A tryptophan in a surface loop marked the binding site on the target, a putative adenylate kinase DNA topology modulator from Bacillota. Near it lay a helix bearing aromatic and charged side chains.

Target sequence: MKKVMVIGSPGAGKSTFSRRLQKKTNLPIVYLDQLFWKSDKTTVSPEEFTSRLKSKMQTDTWIMDGNYSKYMFDERLSACDTVFFLDYDVHACLKGVRQRRGKKRPDMPWIEKHEDKAFMDYIRVFPQRQKPKIMNMLAMHPDVKVYHFKDREEALVFLNKLN

The starting design was a helical minibinder of 83 residues: MASYKSAAELLDEAIEVAEKEKKKDADFLLFYLLSRFKKLKKEAKKISPEIFIARLKKLLRQYLHVTPDKEMAKKVKAVLDSP

All structures and outcomes described here were computed rather than measured. At the start, binder F28, L29 and Y32 gathered around that tryptophan, target W37, while binder F31 lay along the target helix from A118 to V125.

## Mutant 1: A26D

The A26D mutant was predicted to bind more tightly than the starting design. The binder's loop alanine had rested against target R129 and Q130. Aspartate kept those contacts, formed salt bridges with target R129 and K133, and added a backbone hydrogen bond to target Y122. Its negative charge probably suited this basic patch, and the mutant became the current lead.

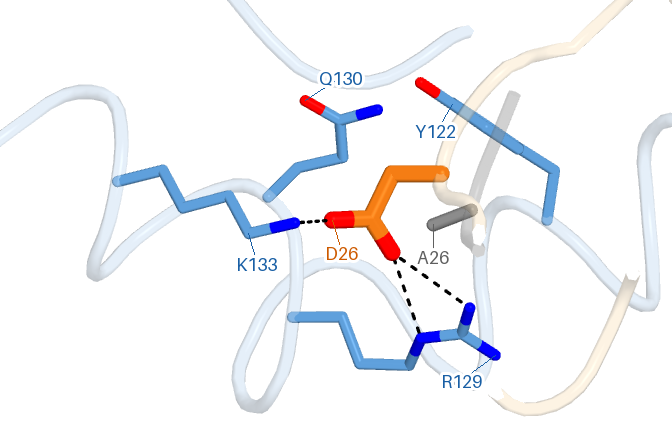
A26D, with the old side chain in gray, the new in orange, and target Y122, R129, Q130 and K133 in blue. In every panel, a dashed line is a polar contact in that particular model; the text follows the consensus of the predictions, so the two can differ.

## Mutant 2: D25S

The predicted effect of D25S on affinity was beneficial. Either loop residue bonded to target R129 through its backbone, so the local contacts did not explain the gain. Elsewhere, binder K58 recovered a salt bridge with target D40, while binder D26 lost its bridge to R129. The replacement was kept.

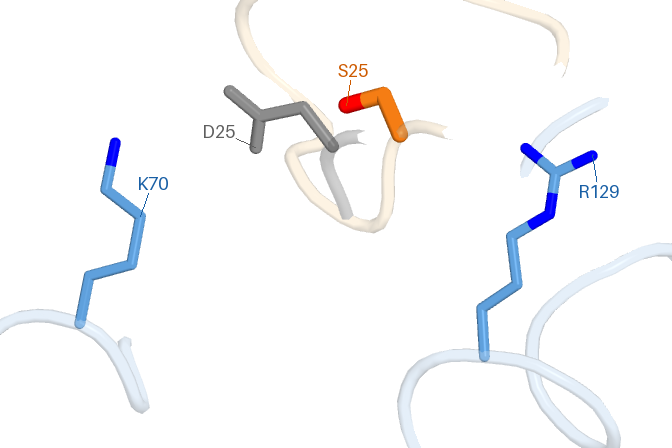
D25S beside target K70 and R129.

## Mutant 3: R36N

R36N appeared neutral for modelled binding. Asparagine in the binder's second helix gave up arginine's salt bridge with target D116 and found no lasting partner, suggesting that this bridge contributed little. The current lead retained R36.

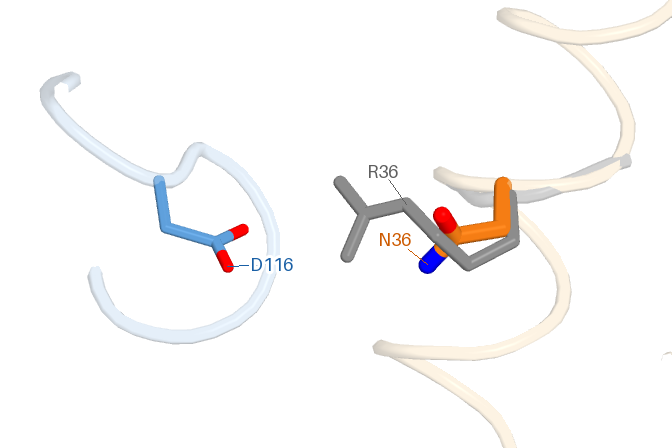
R36N beside target D116.

## Mutant 4: Y32R

Against the current lead, Y32R lost on predicted affinity. Like tyrosine, arginine in the second helix leaned on target W37 and hydrogen-bonded to the backbone of target K41. It may have matched the tryptophan less well without gaining a charged partner. Binder D26 also lost its backbone bond to target Q130.

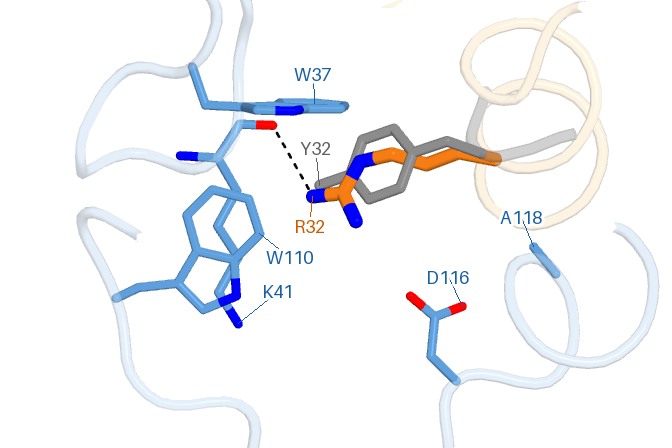
Y32R among target W37, K41, W110, D116 and A118.

## Mutant 5: D26N

The D26N mutant was expected to bind less tightly than the current lead. The neutral amide lost the salt bridge with target K133 and the contacts with target Q130. Because the side chains were similar in size, charge was the likely difference.

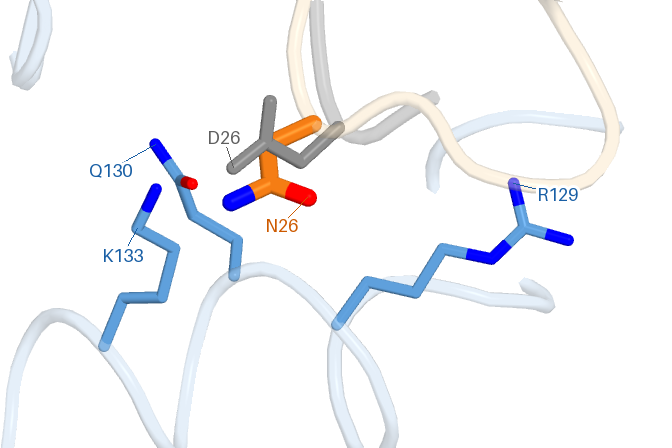
D26N beside target R129, Q130 and K133.

## Mutant 6: M1S+F28Y+Y32R+P68H

The computed effect of M1S+F28Y+Y32R+P68H on affinity was favorable, and the mutant became the current lead. Binder positions 1 and 68 had no stable target contact before or after. In the second helix, Y28 preserved phenylalanine's packing with target W37, F119 and Y122, exchanged target A118 for Y68, and hydrogen-bonded to W37. Binder R32 stayed against W37, reached F119 and formed salt bridges with target E112 and D116.

Since Y32R alone had been unfavorable, Y28 may have helped the arginine find these acidic partners, although no mutant isolated F28Y.

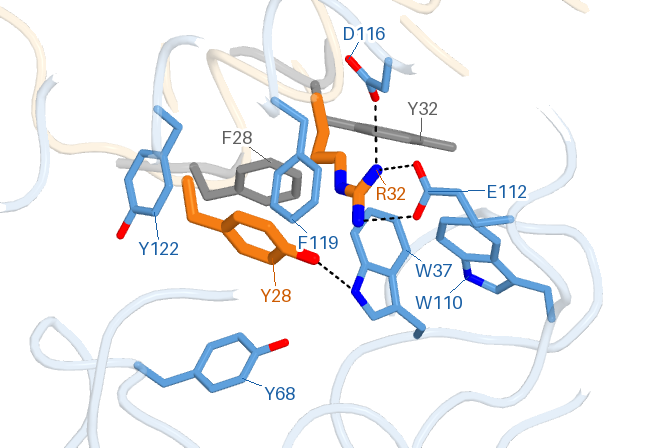
F28Y+Y32R among target W37, Y68, E112, D116, F119 and Y122.

## Mutant 7: V17I+L29Q+R36D+H65N

V17I+L29Q+R36D+H65N amounted to a loss for predicted binding. Binder Q29 traded leucine's contact with target F36 for a hydrogen bond to target T43. Binder D36 abandoned target W37 and K41, which arginine touched in the current lead. Binder position 65 still met target P46, and position 17 remained outside the interface. Lost packing was a plausible cause, but no single replacement could be blamed.

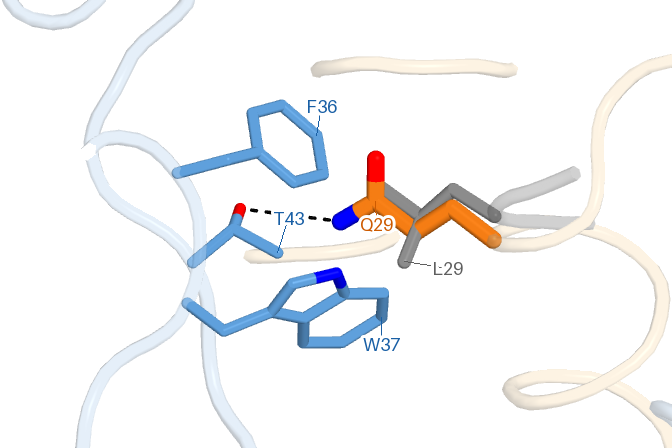
L29Q beside target F36, W37 and T43.

## Mutant 8: K23R+D27E+K58R+Q62M

K23R+D27E+K58R+Q62M tied with the current lead on computed affinity. Binder R23 preserved the backbone bond to target R129, and E27 the salt bridge to target K70. In the third helix, R58 left target T42 to pair with D40, while M62 kept packing but lost glutamine's hydrogen bonds to target T43. Gains and losses may have cancelled, and none of the replacements was kept.

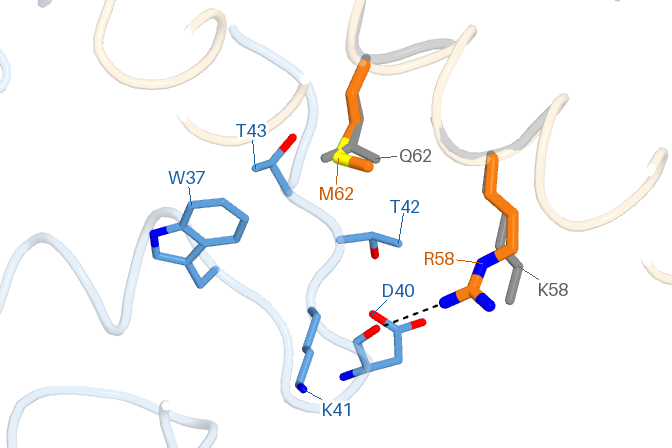
Q62M+K58R beside target D40, K41, T42 and T43.

## Mutant 9: V17I+K23E+R36D+H65K

The V17I+K23E+R36D+H65K mutant was predicted to bind far less tightly than the current lead. Binder D36 again lost target W37 and K41, and binder K65 left target P46 to hydrogen-bond with T43. Binder I17 made no lasting contact, and E23 kept the backbone bond to target R129. The charge reversals at 23 and 36 may have been costly, but neither was tested alone.

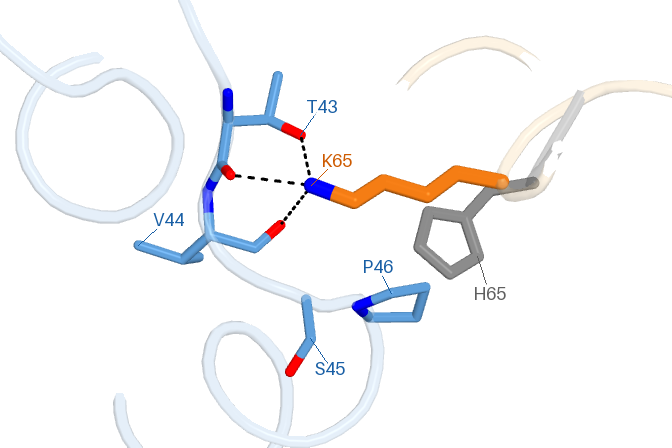
H65K beside target T43, V44, S45 and P46.

## Mutant 10: L29Q

On its own, L29Q was strongly detrimental to predicted affinity. Leucine in the second helix had fitted against target F36 and T43, whereas glutamine touched only target W37. The neighboring binder Y28 also lost its hydrogen bond to W37. A polar amide seemed a poor substitute for leucine beside the phenylalanine ring.

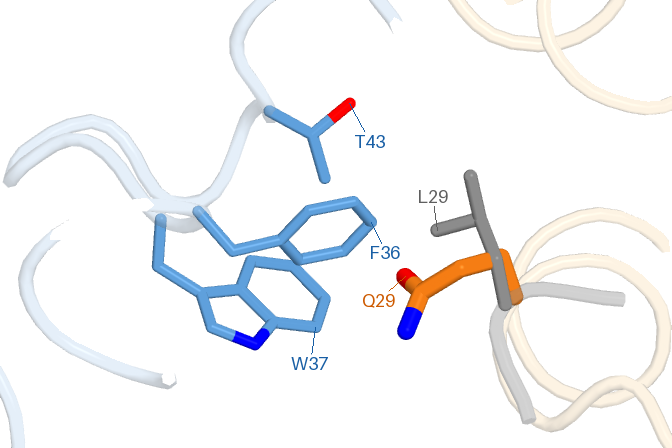
L29Q with target F36, W37 and T43.

## Mutant 11: H65Y

H65Y made little difference to modelled binding and was not kept. Tyrosine in the third helix covered target P46, as histidine had, and extended to target S45. Either ring apparently served here.

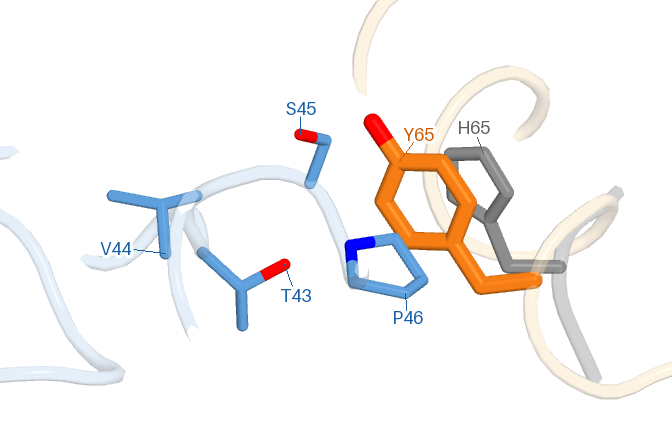
H65Y beside target T43, V44, S45 and P46.

## Mutant 12: K41R

The binder's K41R mutant drew level with the current lead on predicted affinity. Neither side chain at this second-helix position engaged the target steadily, and the charge was conserved. Lysine stayed.

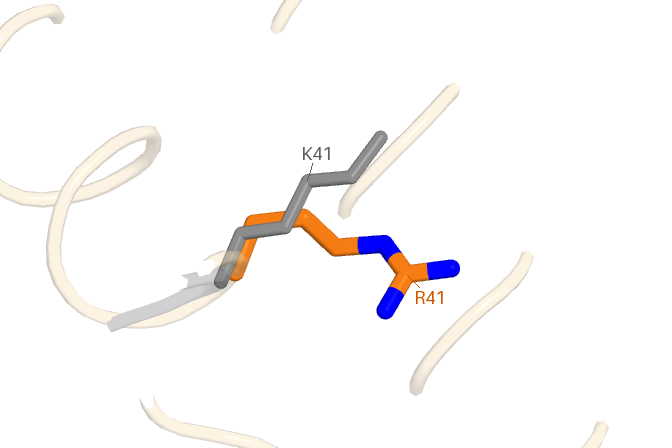
Binder K41R, with no target residue near enough to draw.

## Mutant 13: R32P

The R32P mutant was expected to bind far less tightly than the current lead. Arginine had linked target W37 and F119 with the acidic E112 and D116. With proline, the binder could not be placed reliably. Proline lacks both the charge and a backbone amide hydrogen, and probably disturbed the second helix.

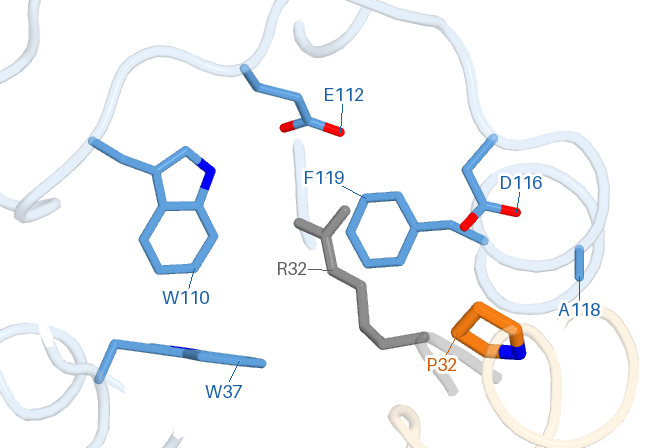
R32P with target W37, E112, D116 and F119.

## Mutant 14: K24R+D26F+L29Y+L34M

The combined effect of K24R+D26F+L29Y+L34M on computed affinity was detrimental. Binder F26 spread over target Y122, V125 and F126 but forfeited the salt bridge to K133. Binder Y29 added target W37, and R24 made a backbone bond to target R129, which lysine had only grazed. However, binder M34 lost target A118, and binder K22 released target D121 and R129. The added aromatic packing apparently could not repay these losses.

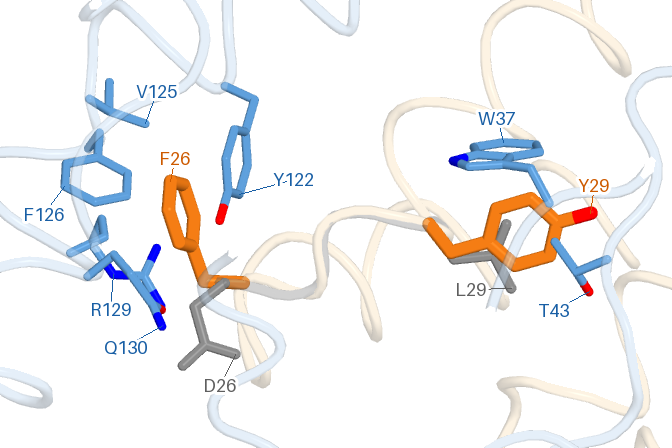
D26F+L29Y among target W37, T43, Y122, V125, F126, R129 and Q130.

## Mutant 15: F31T

F31T was a large loss for predicted binding. Phenylalanine in the second helix had covered target A118, D121, Y122 and V125, and the mutant yielded no trustworthy arrangement of the complex. Threonine, small and less suited to helices, presumably could not fill that space.

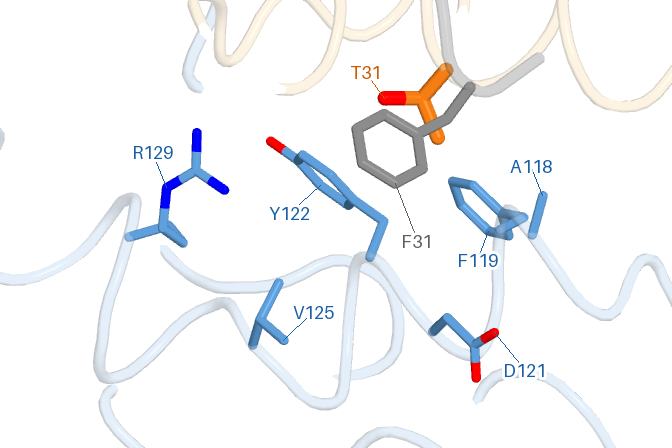
F31T with target A118, D121, Y122 and V125.

## Mutant 16: K39L

Against the current lead, K39L fell behind on predicted affinity. Neither lysine nor leucine at this second-helix position held a persistent target contact, so the contacts left the result unexplained.

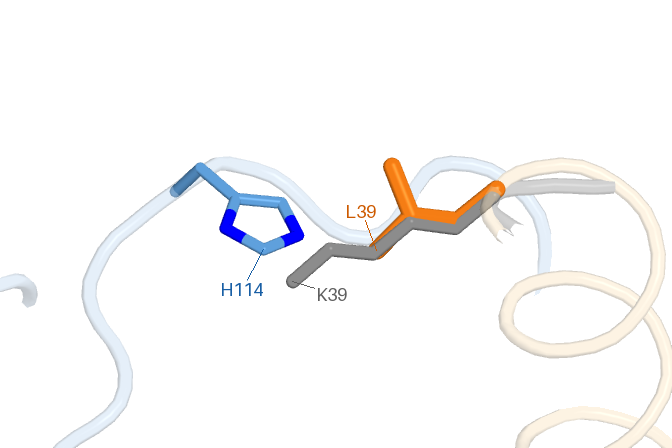
K39L near target H114.

## Mutant 17: R32M

The R32M mutant was modelled as binding less tightly than the current lead. Methionine still lay against target W37 but lost target F119 and the salt bridges to E112 and D116. Binder Y28 also lost its hydrogen bond to W37. A long side chain without charge seemed to do only part of arginine's work.

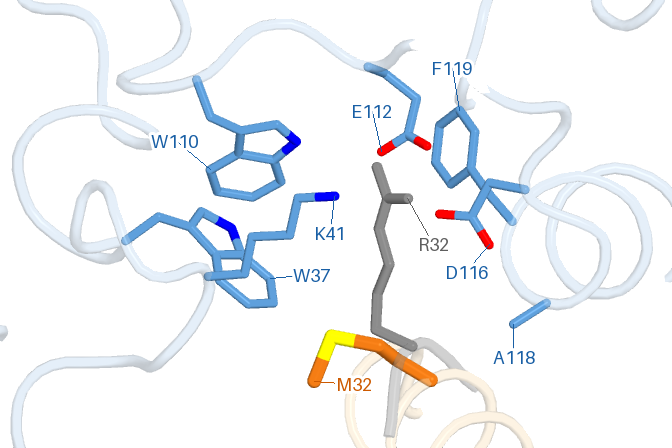
R32M among target W37, E112, D116 and F119.

## The design and its target

Mutant 6 was the best design overall. It carried M1S+D25S+A26D+F28Y+Y32R+P68H and was predicted to bind far better than the start, with a confidently modelled interface.

Final sequence: SASYKSAAELLDEAIEVAEKEKKKSDDYLLFRLLSRFKKLKKEAKKISPEIFIARLKKLLRQYLHVTHDKEMAKKVKAVLDSP

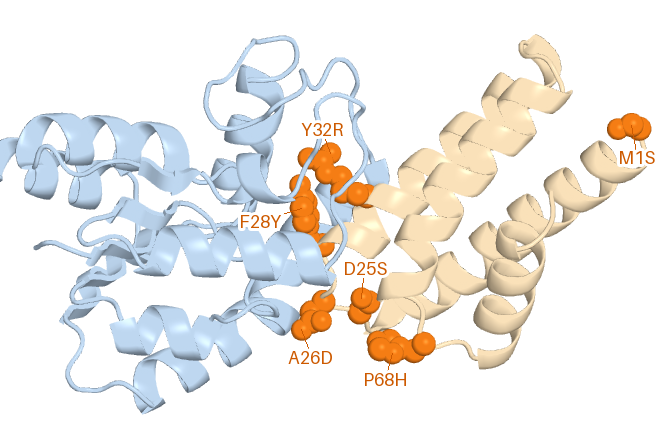
The final complex, with the target in pale blue, the binder in pale orange, and side chains that differ from the start as orange spheres.

The predictions favored an interface carried by the binder's second helix and the loop before it. In that helix they favored a large ring at 31 against the target helix, and nonpolar leucine at 29 beside target F36. Tyrosine at 28 and arginine at 32 did well together around target W37, with arginine favored only where it reached target E112 and D116. In the loop, they preferred serine to aspartate at 25, and a negative charge at 26 facing target K133. The third helix accepted some replacements without benefit.

The changes to avoid were removal of the charge at 26, a polar amide at 29, a small side chain at 31, and proline or methionine at 32. Leucine at 39 was also disfavored, and aspartate at 36 remained suspect, though it was tested only in combination.